# Antibody Fv design against an HTH LysR-type protein

The target is an HTH LysR-type domain-containing protein from Saccharospirillaceae, possibly a single domain of it: MIDLNLYRVFDAVYRERNLTLAGRRLGVSQPAVSNALGRLRSHYNDPLFIRRGREMRPTALAERIVPTVQQALMMLGETLEPGR

The starting Fv, numbered sequentially along each chain (H: marks heavy-chain residues, L: light-chain residues, and target residues have no prefix): VH: EVKLHQSGAELVNPGASVKISCKAPGYLSTNHPIEWVKQRPGHGLEWIGEIDPKNQKTNYNEKFKDKATFTADTSSNTAYMQLSSLTSDDSAVYYCAKYVARYWGQGTTVTVSS VL: DIELTQSPSSMYASLGERVTITCKASQDIEKSLNWFQQKPGKSPKTLIYHSRYLNDGVPSRFSGSGSGQDYSLIISSLEFEDMGIYYCLQTYDVPLTFGGGTKLELK

Predicted structure:
């Protein structure tokens, strides 16, 4: 079973296009982000993000799953909102 | 197999310009740049540069910045490279590639007459 | 610019043999390395991207490994159609750069 917290890392990397900035968004170190991305890569057998200059660009597979991942994270977050 | 289609061979005079096209199929219309590569016998492979078709952002190898100009037509999934002020050193096979160089064109041979 | 040093520059191998080709980068390139094959008169064909991922339609006898500065392409059991020149390419930073090539010939 995949660790669902890895998807928080996926979303942060997607939004920031930078591993260090993704770490800052999540309150963790860049090595922790890199480790989590490595585990996701193993699950998908796809690099998901490839460095080009100073930016991490998503792969075609990463782009395809972004809407579902972001929707899932949003739905889980909604369980914390009273009366919503 | 081969995913990109390039325009055909060119025989041109010194000092002229040539424009090479590279068409990607619709399923490769991702935001990854199209790369341009030059190959000559004895000189290996050289990266000329790239163009991001989404925003038209270009990166040129410094060696080629005064030689090559990139454009792209997003509606047709086609990128173009223009080579100007041609000399015999520009005689080569030129390739396009896409998606972090996972898919290549068939090559376009440019021959500059002497 | 990031330099890639391929080894060997050429080699002979027998059918069924395990072949290893190496590529060393002048700096850490974070697995941003492709391997491609080129046969005489043909366009390049990418085999491996991002160090270890098999490109579409590439036989499973090809594999890649490596991290940091050191990368390898492995052909587990050489077949006749595997003759040609093999190149590494780094995609970590511009300008993109290529290894010098490894010419693979049958004994």
């Amino acid at each position: 079973m995949i660790d669902l917290n890895l998807y928080r890392v996926f979303d942060a990397v997607y939004r920031e296009r930078n591993l260090t900035l993704a770490g800052r968004r999540l309150g963790v170190s860049q090595p922790a982000v890199s480790n989590a991305l490595g585990r996701l890569r193993s699950h998908y057998n796809d690099p998901l993000f490839i460095r080009r200059g100073r930016e991490m660009r998503p792969t075609a597979l990463a782009e395809r799953i972004v809407p579902t991942v972001q929707q899932a994270l949003m739905m889980l977050g909604e369980t914390l909102e009273p009366g919503r | 197999e081969v995913k990109l289609h390039q325009s055909g061979a060119e025989l041109v005079n010194p000092g002229a310009s040539v424009k090479i096209s590279c068409k990607a199929p619709g399923y490769l219309s991702t935001n990854h740049p199209i790369e341009w590569v030059k190959q000559r016998p004895g000189h290996g492979l050289e990266w000329i540069g790239e163009i991001d078709p989404k925003n038209q952002k270009t990166n040129y190898n410094e060696k080629f910045k005064d030689k090559a100009t990139f454009t792209a037509d997003t509606s047709s999934n086609t990128a173009y490279m223009q080579l100007s002020s041609l000399t015999s050193d520009d005689s080569a096979v030129y390739y396009c590639a896409k998606y972090v160089a996972r898919y290549w064109g068939q090559g376009t041979t440019v021959t500059v007459s002497s | 610019d990031i330099e890639l040093t391929q080894s060997p520059s050429s080699m002979y191998a027998s059918l069924g043999e395990r072949v290893t080709i190496t590529c060393k980068a002048s700096q850490d390139i974070e697995k941003s390395l492709n391997w491609f094959q080129q046969k005489p008169g043909k366009s390049p064909k990418t085999l491996i991207y991002h160090s270890r991922y098999l490109n579409d339609g590439v036989p499973s006898r090809f594999s890649g490994s490596g991290s940091g500065q050191d990368y390898s392409l492995i052909i587990s059991s050489l077949e006749f159609e595997d003759m040609g020149i093999y190149y590494c390419l780094q995609t970590y930073d511009v300008p993109l750069t290529f290894g010098g090539g490894t010419k693979l010939e049958l004994k």

All structures and binding effects described here are computed predictions, and nothing has been measured.

## Around Arg52 and Gly53

Trial 1 changes H:Glu35 to Val in CDR-H1, and computed binding goes down. The glutamate forms a salt bridge with Arg52, on a strand of the target. Valine is short and uncharged, so it cannot take over that pairing, which probably explains the loss. The variant has no reliable pose to inspect, and the starting design remains the running best.

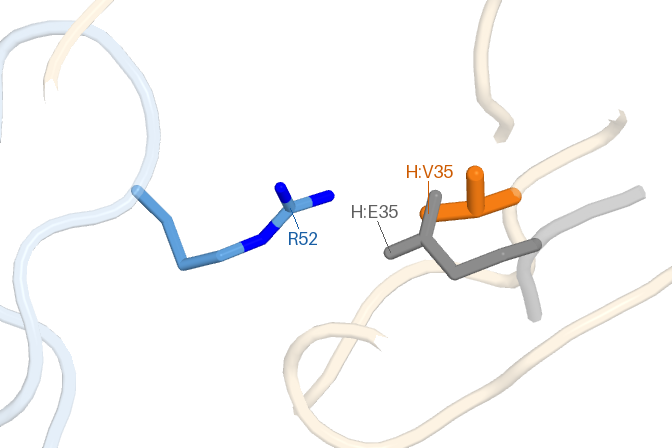
H:Glu35 to Val beside Arg52, with the old side chain gray, the new one orange and target residues blue. The close-ups each come from a single predicted structure, whose polar contacts are dashed; a bond that most other predictions lack is treated as absent in the text.

Trial 2, L:Asp93 to Glu in CDR-L3, leaves computed binding about level. The aspartate only grazes Gly53, and the longer glutamate finds no lasting partner. With so little contact either way, the extra reach seems irrelevant, and Asp stays.

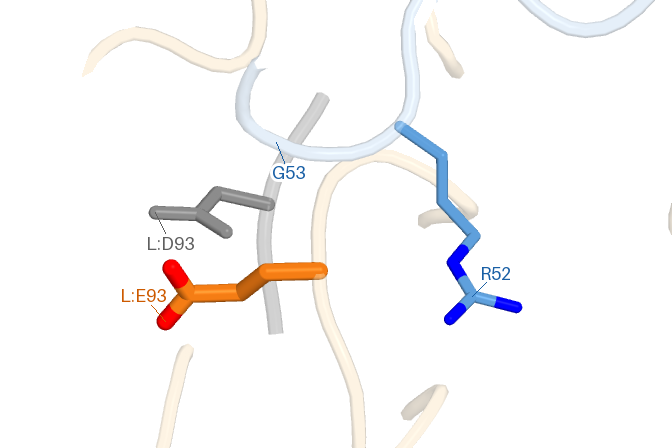
L:Asp93 to Glu, shown with Arg52 and Gly53.

In trial 3, L:Thr91 to Gln, also in CDR-L3, outperforms the running best in silico. Threonine just brushes Ile50, Arg51 and Arg52, whereas glutamine packs against Ile50 and makes a backbone hydrogen bond with Arg52. Its length plausibly lets it settle against this strand.

The rest of the interface shifts too. H:Ser29 meets Glu63, H:Glu50 pairs with Arg57, and L:Tyr49 hydrogen-bonds to Asp46. Meanwhile H:Val100 leaves Ile50, and the hydrogen bonds from H:His32 and H:Tyr99 to the target backbone disappear, so the gain may not be purely local. L:Gln91 carries forward.

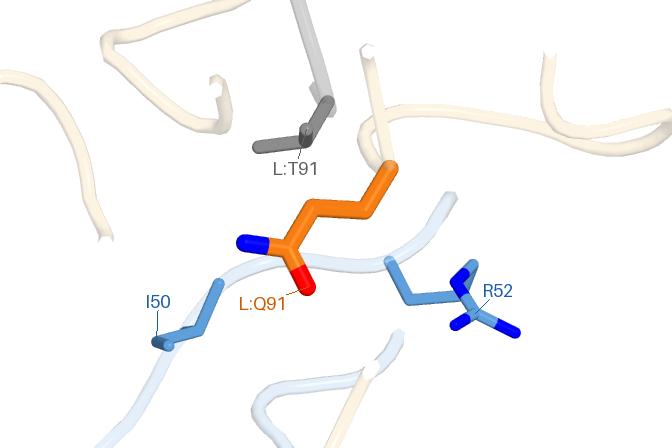
L:Thr91 to Gln, shown with Ile50 and Arg52.

## The Asn45 to Pro47 loop and Arg51

Trial 4 takes L:Arg52 to Asn in CDR-L2, with no real change in computed binding. This arginine hydrogen-bonds to the target's Asn45 in the starting design but hardly reaches it in the running best. Asparagine makes no stable contact, so there is apparently little to lose or gain. The replacement is not kept.

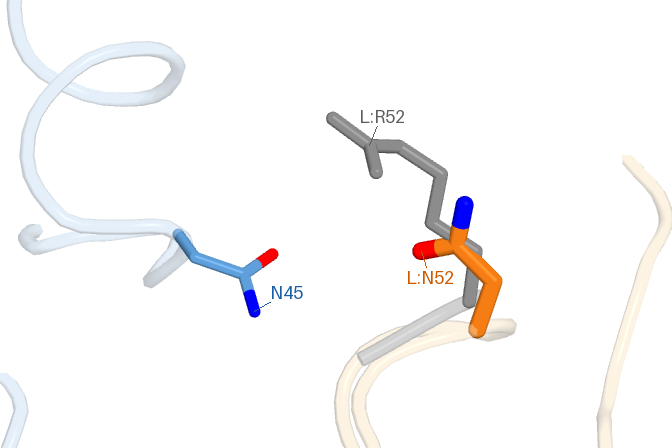
L:Arg52 to Asn, shown with the target's Asn45.

Computed binding goes up in trial 5, with L:Tyr92 to Leu in CDR-L3. Both residues lie against Arg51 and share a backbone-to-backbone hydrogen bond with Gly53. Leucine is a reasonable partner for the nonpolar stem of an arginine, but the contacts do not show why it beats tyrosine, especially as L:Ser32 loses a hydrogen bond to the Arg51 backbone. L:Leu92 joins the running best.

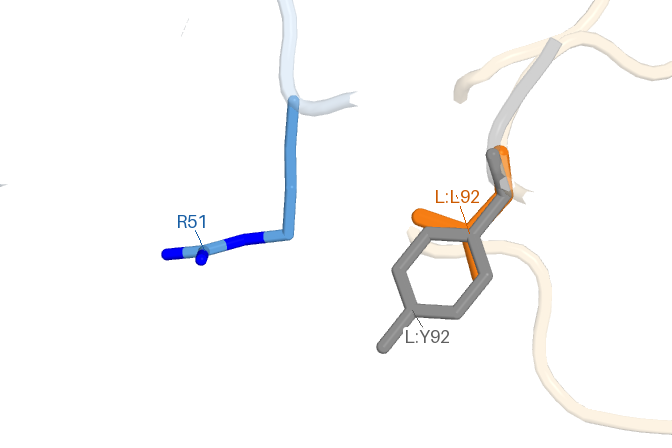
L:Tyr92 to Leu, shown with Arg51.

Trial 6 changes L:Tyr53 to Phe in CDR-L2, and the variant underperforms badly in silico. Phenylalanine lacks only the hydroxyl and covers the same loop residues, Asn45, Asp46 and Pro47. The contacts that change are on the heavy chain: H:Ser29 loses Glu63 and H:Glu50 loses Arg57, while H:Asn31 picks up both and H:His32 leans on Arg57. The hydroxyl may help set how the Fv sits, though the local contacts do not explain so large a drop. Tyr stays.

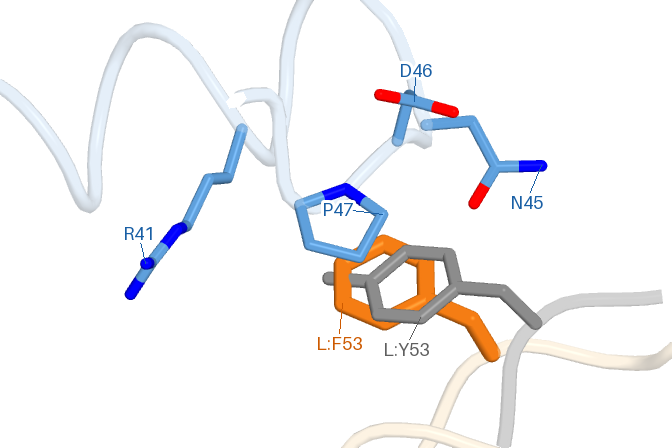
L:Tyr53 to Phe, shown with Arg41, Asn45, Asp46 and Pro47.

## Thr59 to Glu63 and the strand arginines

Trial 7 combines H:Glu50 to Asn in CDR-H2, H:Tyr99 to Val in CDR-H3 and L:Ser32 to Gly in CDR-L1. Computed binding goes down sharply. H:Glu50 has salt bridges to Arg52 and Arg57, while neutral asparagine only skims Arg52. H:Tyr99 rests on Thr59, Ala60 and Glu63 and hydrogen-bonds to the last, none of which valine maintains. Glycine gives up the serine's faint contact with Ile50 and Arg51.

New hydrogen bonds from H:Asn31 to Arg17, Arg57 and Glu63 evidently do not compensate. The lost charge pairing is a plausible cause, but no replacement is isolated, and all three are dropped.

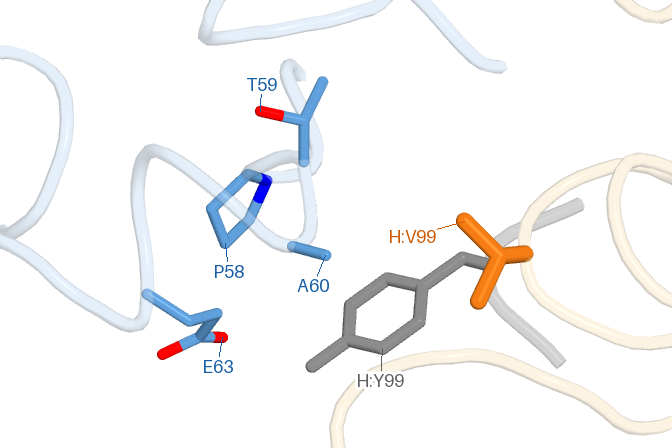
H:Tyr99 to Val, shown with Pro58, Thr59, Ala60 and Glu63.

With L:Leu92 to Asp, trial 8 falls far below the running best in silico. Leucine supplies packing on Arg51 and the backbone bond to Gly53, and the aspartate variant cannot be placed with confidence. An acid beside an arginine looks attractive, but tyrosine and leucine both offer a broad nonpolar surface that aspartate lacks. That surface seems to matter more here than opposite charge, and Leu is retained.

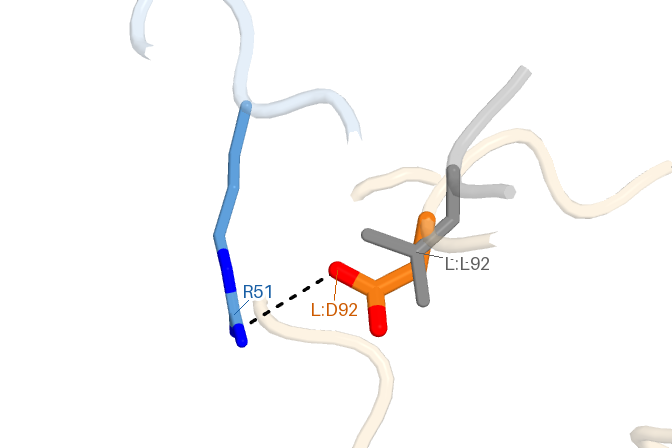
L:Leu92 to Asp, shown with Arg51.

Trial 9 makes three replacements, H:Ser29 to Gly in CDR-H1, H:Tyr99 to Asn and the framework change L:Tyr49 to Asp, and computed binding goes down steeply. In the running best, H:Ser29 and H:Tyr99 both hydrogen-bond to Glu63, and L:Tyr49 bonds to Asp46 while packing on Pro47. The variant yields no trustworthy pose. It strips side-chain contacts from two separate patches and could put an acid next to Asp46, but the blame cannot be divided. None is kept.

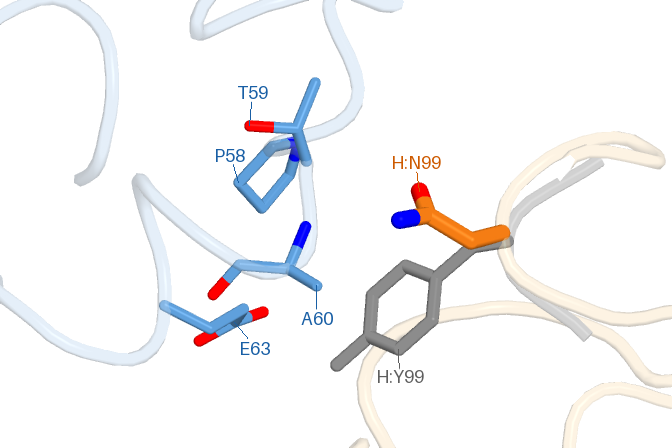
H:Tyr99 to Asn, shown with Pro58, Thr59, Ala60 and Glu63.

Trial 10 changes L:Leu96 to Lys in CDR-L3 and underperforms by a wide margin in silico. Leucine packs against Arg52, the same arginine that H:Glu35 and H:Glu50 engage. Lysine would bring a positive charge up to it and might compete for those acids, although no dependable pose is available to check this. Leu remains.

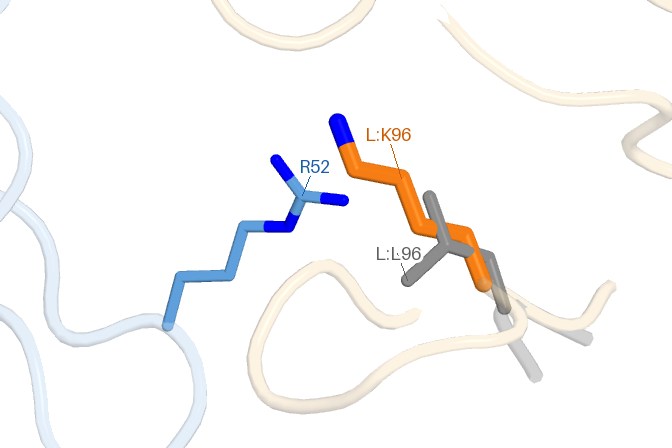
L:Leu96 to Lys, shown with Arg52.

## Around Ile50 and Ala60

Trial 11 brings together H:Asn31 to Arg in CDR-H1, H:Gln56 to Gly in CDR-H2 and L:Ser32 to Val. Computed binding goes up. Valine packs on Ile50, a natural hydrophobic pairing, where serine makes only glancing contact with Ile50 and Arg51. H:Val100 also returns to Ile50, and H:Glu35 gains a salt bridge to Arg57.

H:Asn31 has no persistent contact, and the arginine replacing it lands near Arg17, where like charges should repel. Position H:56 stays clear of the target in both forms. The valine is the easiest change to rationalize, but the gain belongs to the set, and all three carry forward.

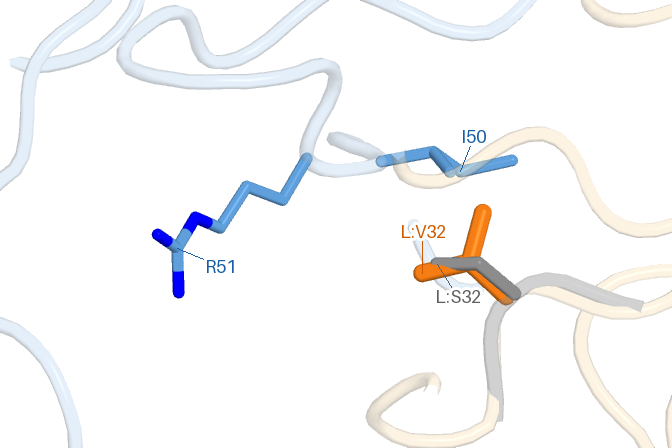
L:Ser32 to Val, shown with Ile50 and Arg51.

In trial 12, H:His32 to Ser in CDR-H1, H:Val100 to Thr in CDR-H3 and L:Glu30 to Asp in CDR-L1 together outperform the running best in silico. Serine gives up the histidine's hydrogen bond to the Pro58 backbone. Threonine only brushes Ile50 and Arg52, where valine packs on Ile50. Aspartate keeps the salt bridge to Arg51 with a shorter side chain. These contacts thin out or stay the same, so they do not account for the improvement. The trio is adopted.

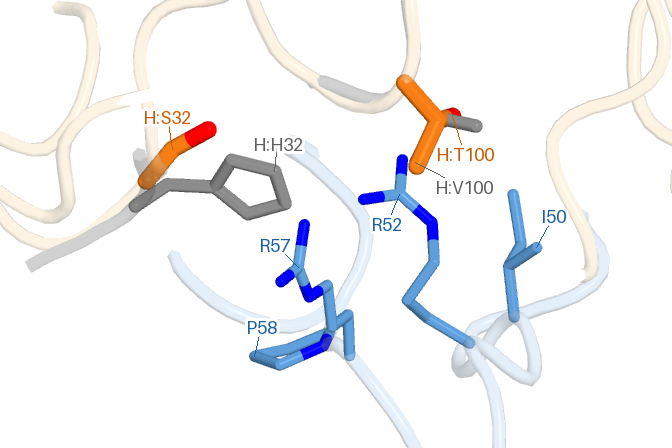
H:Val100 to Thr and H:His32 to Ser, shown with Ile50, Arg52, Arg57 and Pro58.

Trial 13, H:Tyr103 to Gln in CDR-H3, sends computed binding down. The tyrosine makes only marginal contact with Ala60, and glutamine makes none that lasts. H:Tyr99 also comes away from Glu63, so the ring at H:103 may support the loop's shape more than it grips the target. Tyr is kept.

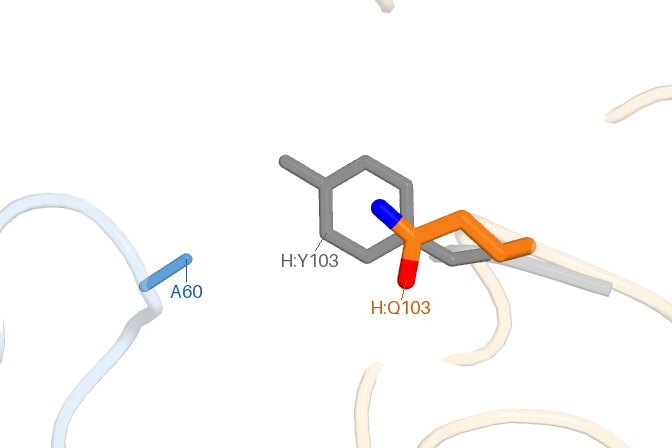
H:Tyr103 to Gln, shown with Ala60.

## Back at the Asn45 to Pro47 loop

Computed binding goes down heavily in trial 14, which changes L:Tyr53 to Leu. Tyrosine spans Asn45, Asp46 and Pro47, but leucine reaches only the proline. H:Arg102 also loses its salt bridge to Asp46, while H:Ser29 gains a hydrogen bond to Glu63. Reduced coverage may contribute, yet phenylalanine covers the whole loop and also fares poorly, so coverage cannot be the full story. The running best is unchanged.

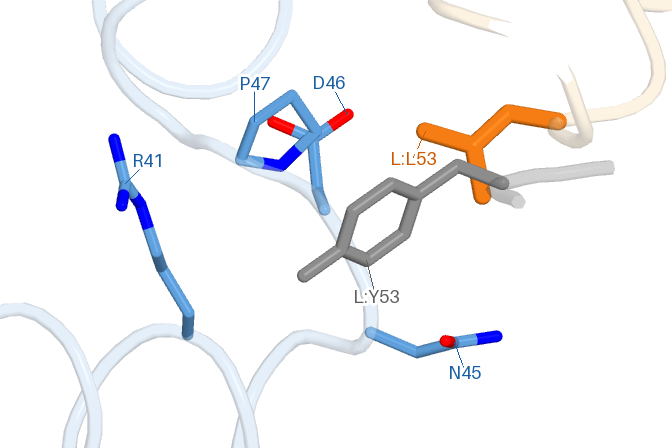
L:Tyr53 to Leu, shown with Arg41, Asn45, Asp46 and Pro47.

Trial 15 tries L:Tyr53 to Arg, which greatly underperforms in silico. Arginine could in principle pair with Asp46, but no convincing pose emerges to replace the tyrosine's packing on the loop. Taken with Phe and Leu, this suggests the site prefers a flat ring and a polar tip together. Tyr stays again.

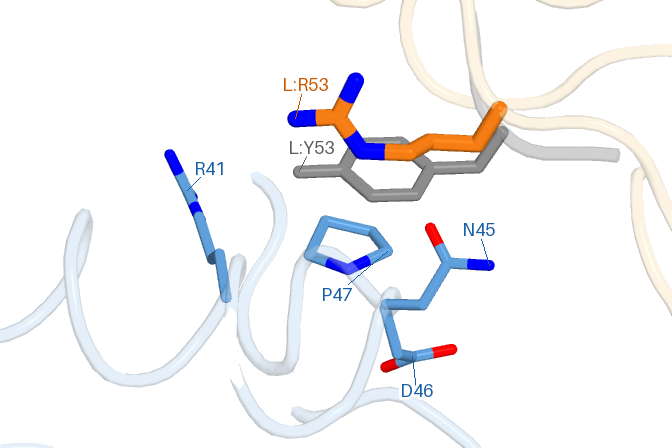
L:Tyr53 to Arg, with the variant laid onto the earlier design's pose, shown with Arg41, Asn45, Asp46 and Pro47.

## Along the strands and onto the Ala60 helix

Trial 16 combines H:Ala101 to Phe in CDR-H3, L:Val32 to Ser and L:Gln91 to Asp, and computed binding goes down. Neither residue at H:101 holds a contact with the target. Aspartate preserves the glutamine's backbone hydrogen bond with Arg52, while serine abandons the valine's packing on Ile50 and merely grazes Arg51. That lost packing fits trial 11, but L:32 changes in company both times, so its role remains an inference. The set is discarded.

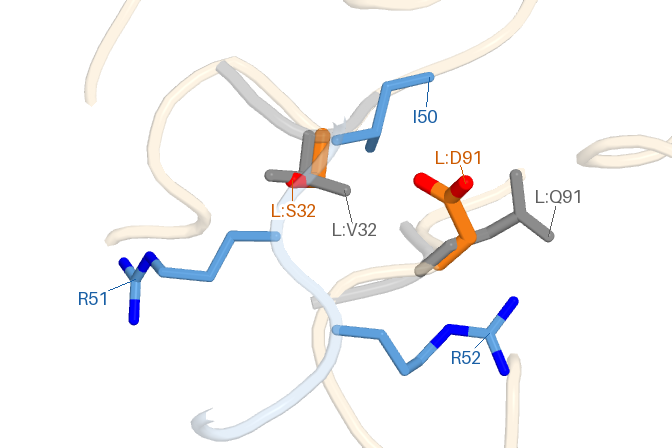
L:Gln91 to Asp and L:Val32 to Ser, shown with Ile50, Arg51 and Arg52.

H:Ser29 to Tyr, H:Glu50 to Asp and L:Asp93 to Ile make up trial 17, which underperforms the running best in silico. Tyrosine loses the serine's contact with Glu63, though H:Arg31 now packs there, and isoleucine loses the aspartate's light touch on Arg52 and Gly53. The shorter acid at H:50 reaches Arg52 but no longer Arg57.

H:Glu35 also loses its salt bridges to both arginines, and H:Arg102 separates from Asp46. The weakened charge network is a likely cause, though it cannot be pinned on one replacement. None carries forward.

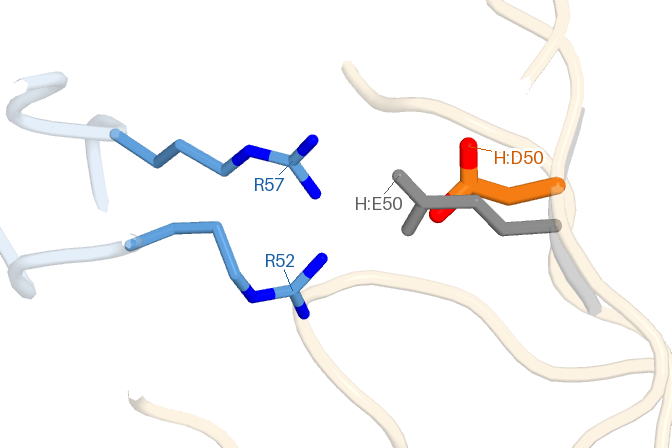
H:Glu50 to Asp, shown with Arg52 and Arg57.

Trial 18 changes H:Tyr99 to Asp, and computed binding holds roughly steady. Tyrosine lies across Thr59, Ala60 and Glu63, whereas aspartate packs on Ala60 and hydrogen-bonds to its backbone. H:Arg31 gains contact with Glu63 and H:Thr100 with Ile50, while H:Glu35 loses Arg57. These trades appear to cancel, which cautions against blaming trials 7 and 9 on the missing ring alone. The running best keeps Tyr.

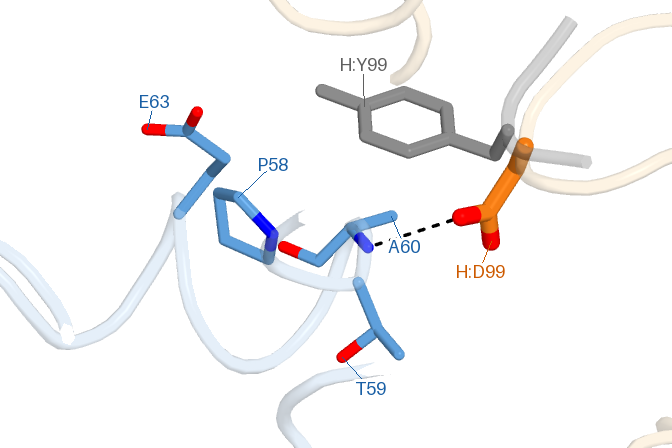
H:Tyr99 to Asp, shown with Pro58, Thr59, Ala60 and Glu63.

## The whole interface

The overall best is the design from trial 12, which far outperforms the start in silico and has a confidently predicted interface. It carries H:Arg31, H:Ser32, H:Gly56, H:Thr100, L:Asp30, L:Val32, L:Gln91 and L:Leu92.

Its sequence is: VH: EVKLHQSGAELVNPGASVKISCKAPGYLSTRSPIEWVKQRPGHGLEWIGEIDPKNGKTNYNEKFKDKATFTADTSSNTAYMQLSSLTSDDSAVYYCAKYTARYWGQGTTVTVSS VL: DIELTQSPSSMYASLGERVTITCKASQDIDKVLNWFQQKPGKSPKTLIYHSRYLNDGVPSRFSGSGSGQDYSLIISSLEFEDMGIYYCLQQLDVPLTFGGGTKLELK

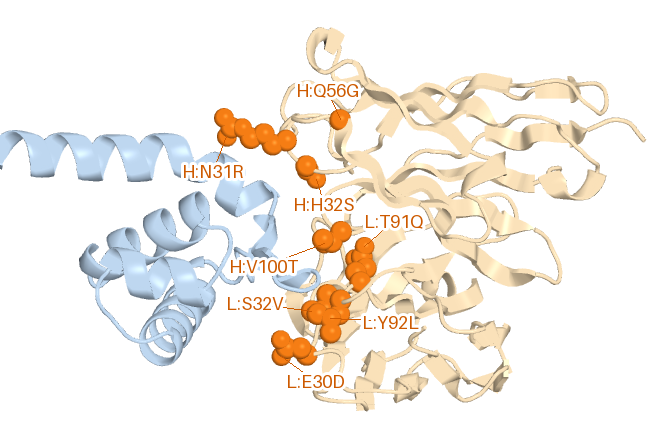
The whole final complex, with the target pale blue, the binder pale orange and side chains that differ from the start as orange spheres.

The predictions favor a binder that meets the target's strand arginines with both acids and nonpolar packing. Glutamates at H:35 and H:50 pair with Arg52 and Arg57, and an acid at L:30 pairs with Arg51. Leucines at L:92 and L:96 lie against Arg51 and Arg52. Glutamine is favored over threonine at L:91, and valine at L:32 offers Ile50 a hydrophobic partner, though it is only tested in combinations.

On the Asn45 to Pro47 loop, the predictions favor tyrosine at L:53 over every alternative tried, with L:Tyr49, L:His50 and H:Arg102 making the neighboring contacts. The Thr59 to Glu63 patch looks more tolerant, accepting Tyr or Asp at H:99, although nearby H:103 does better as Tyr than Gln. L:52 and L:93 show little response to the single replacements tried.

The changes to avoid, on these predictions, are removing the acid at H:35, giving up L:Tyr53, and putting Asp at L:92 or Lys at L:96, where the target's arginines appear to want a nonpolar surface.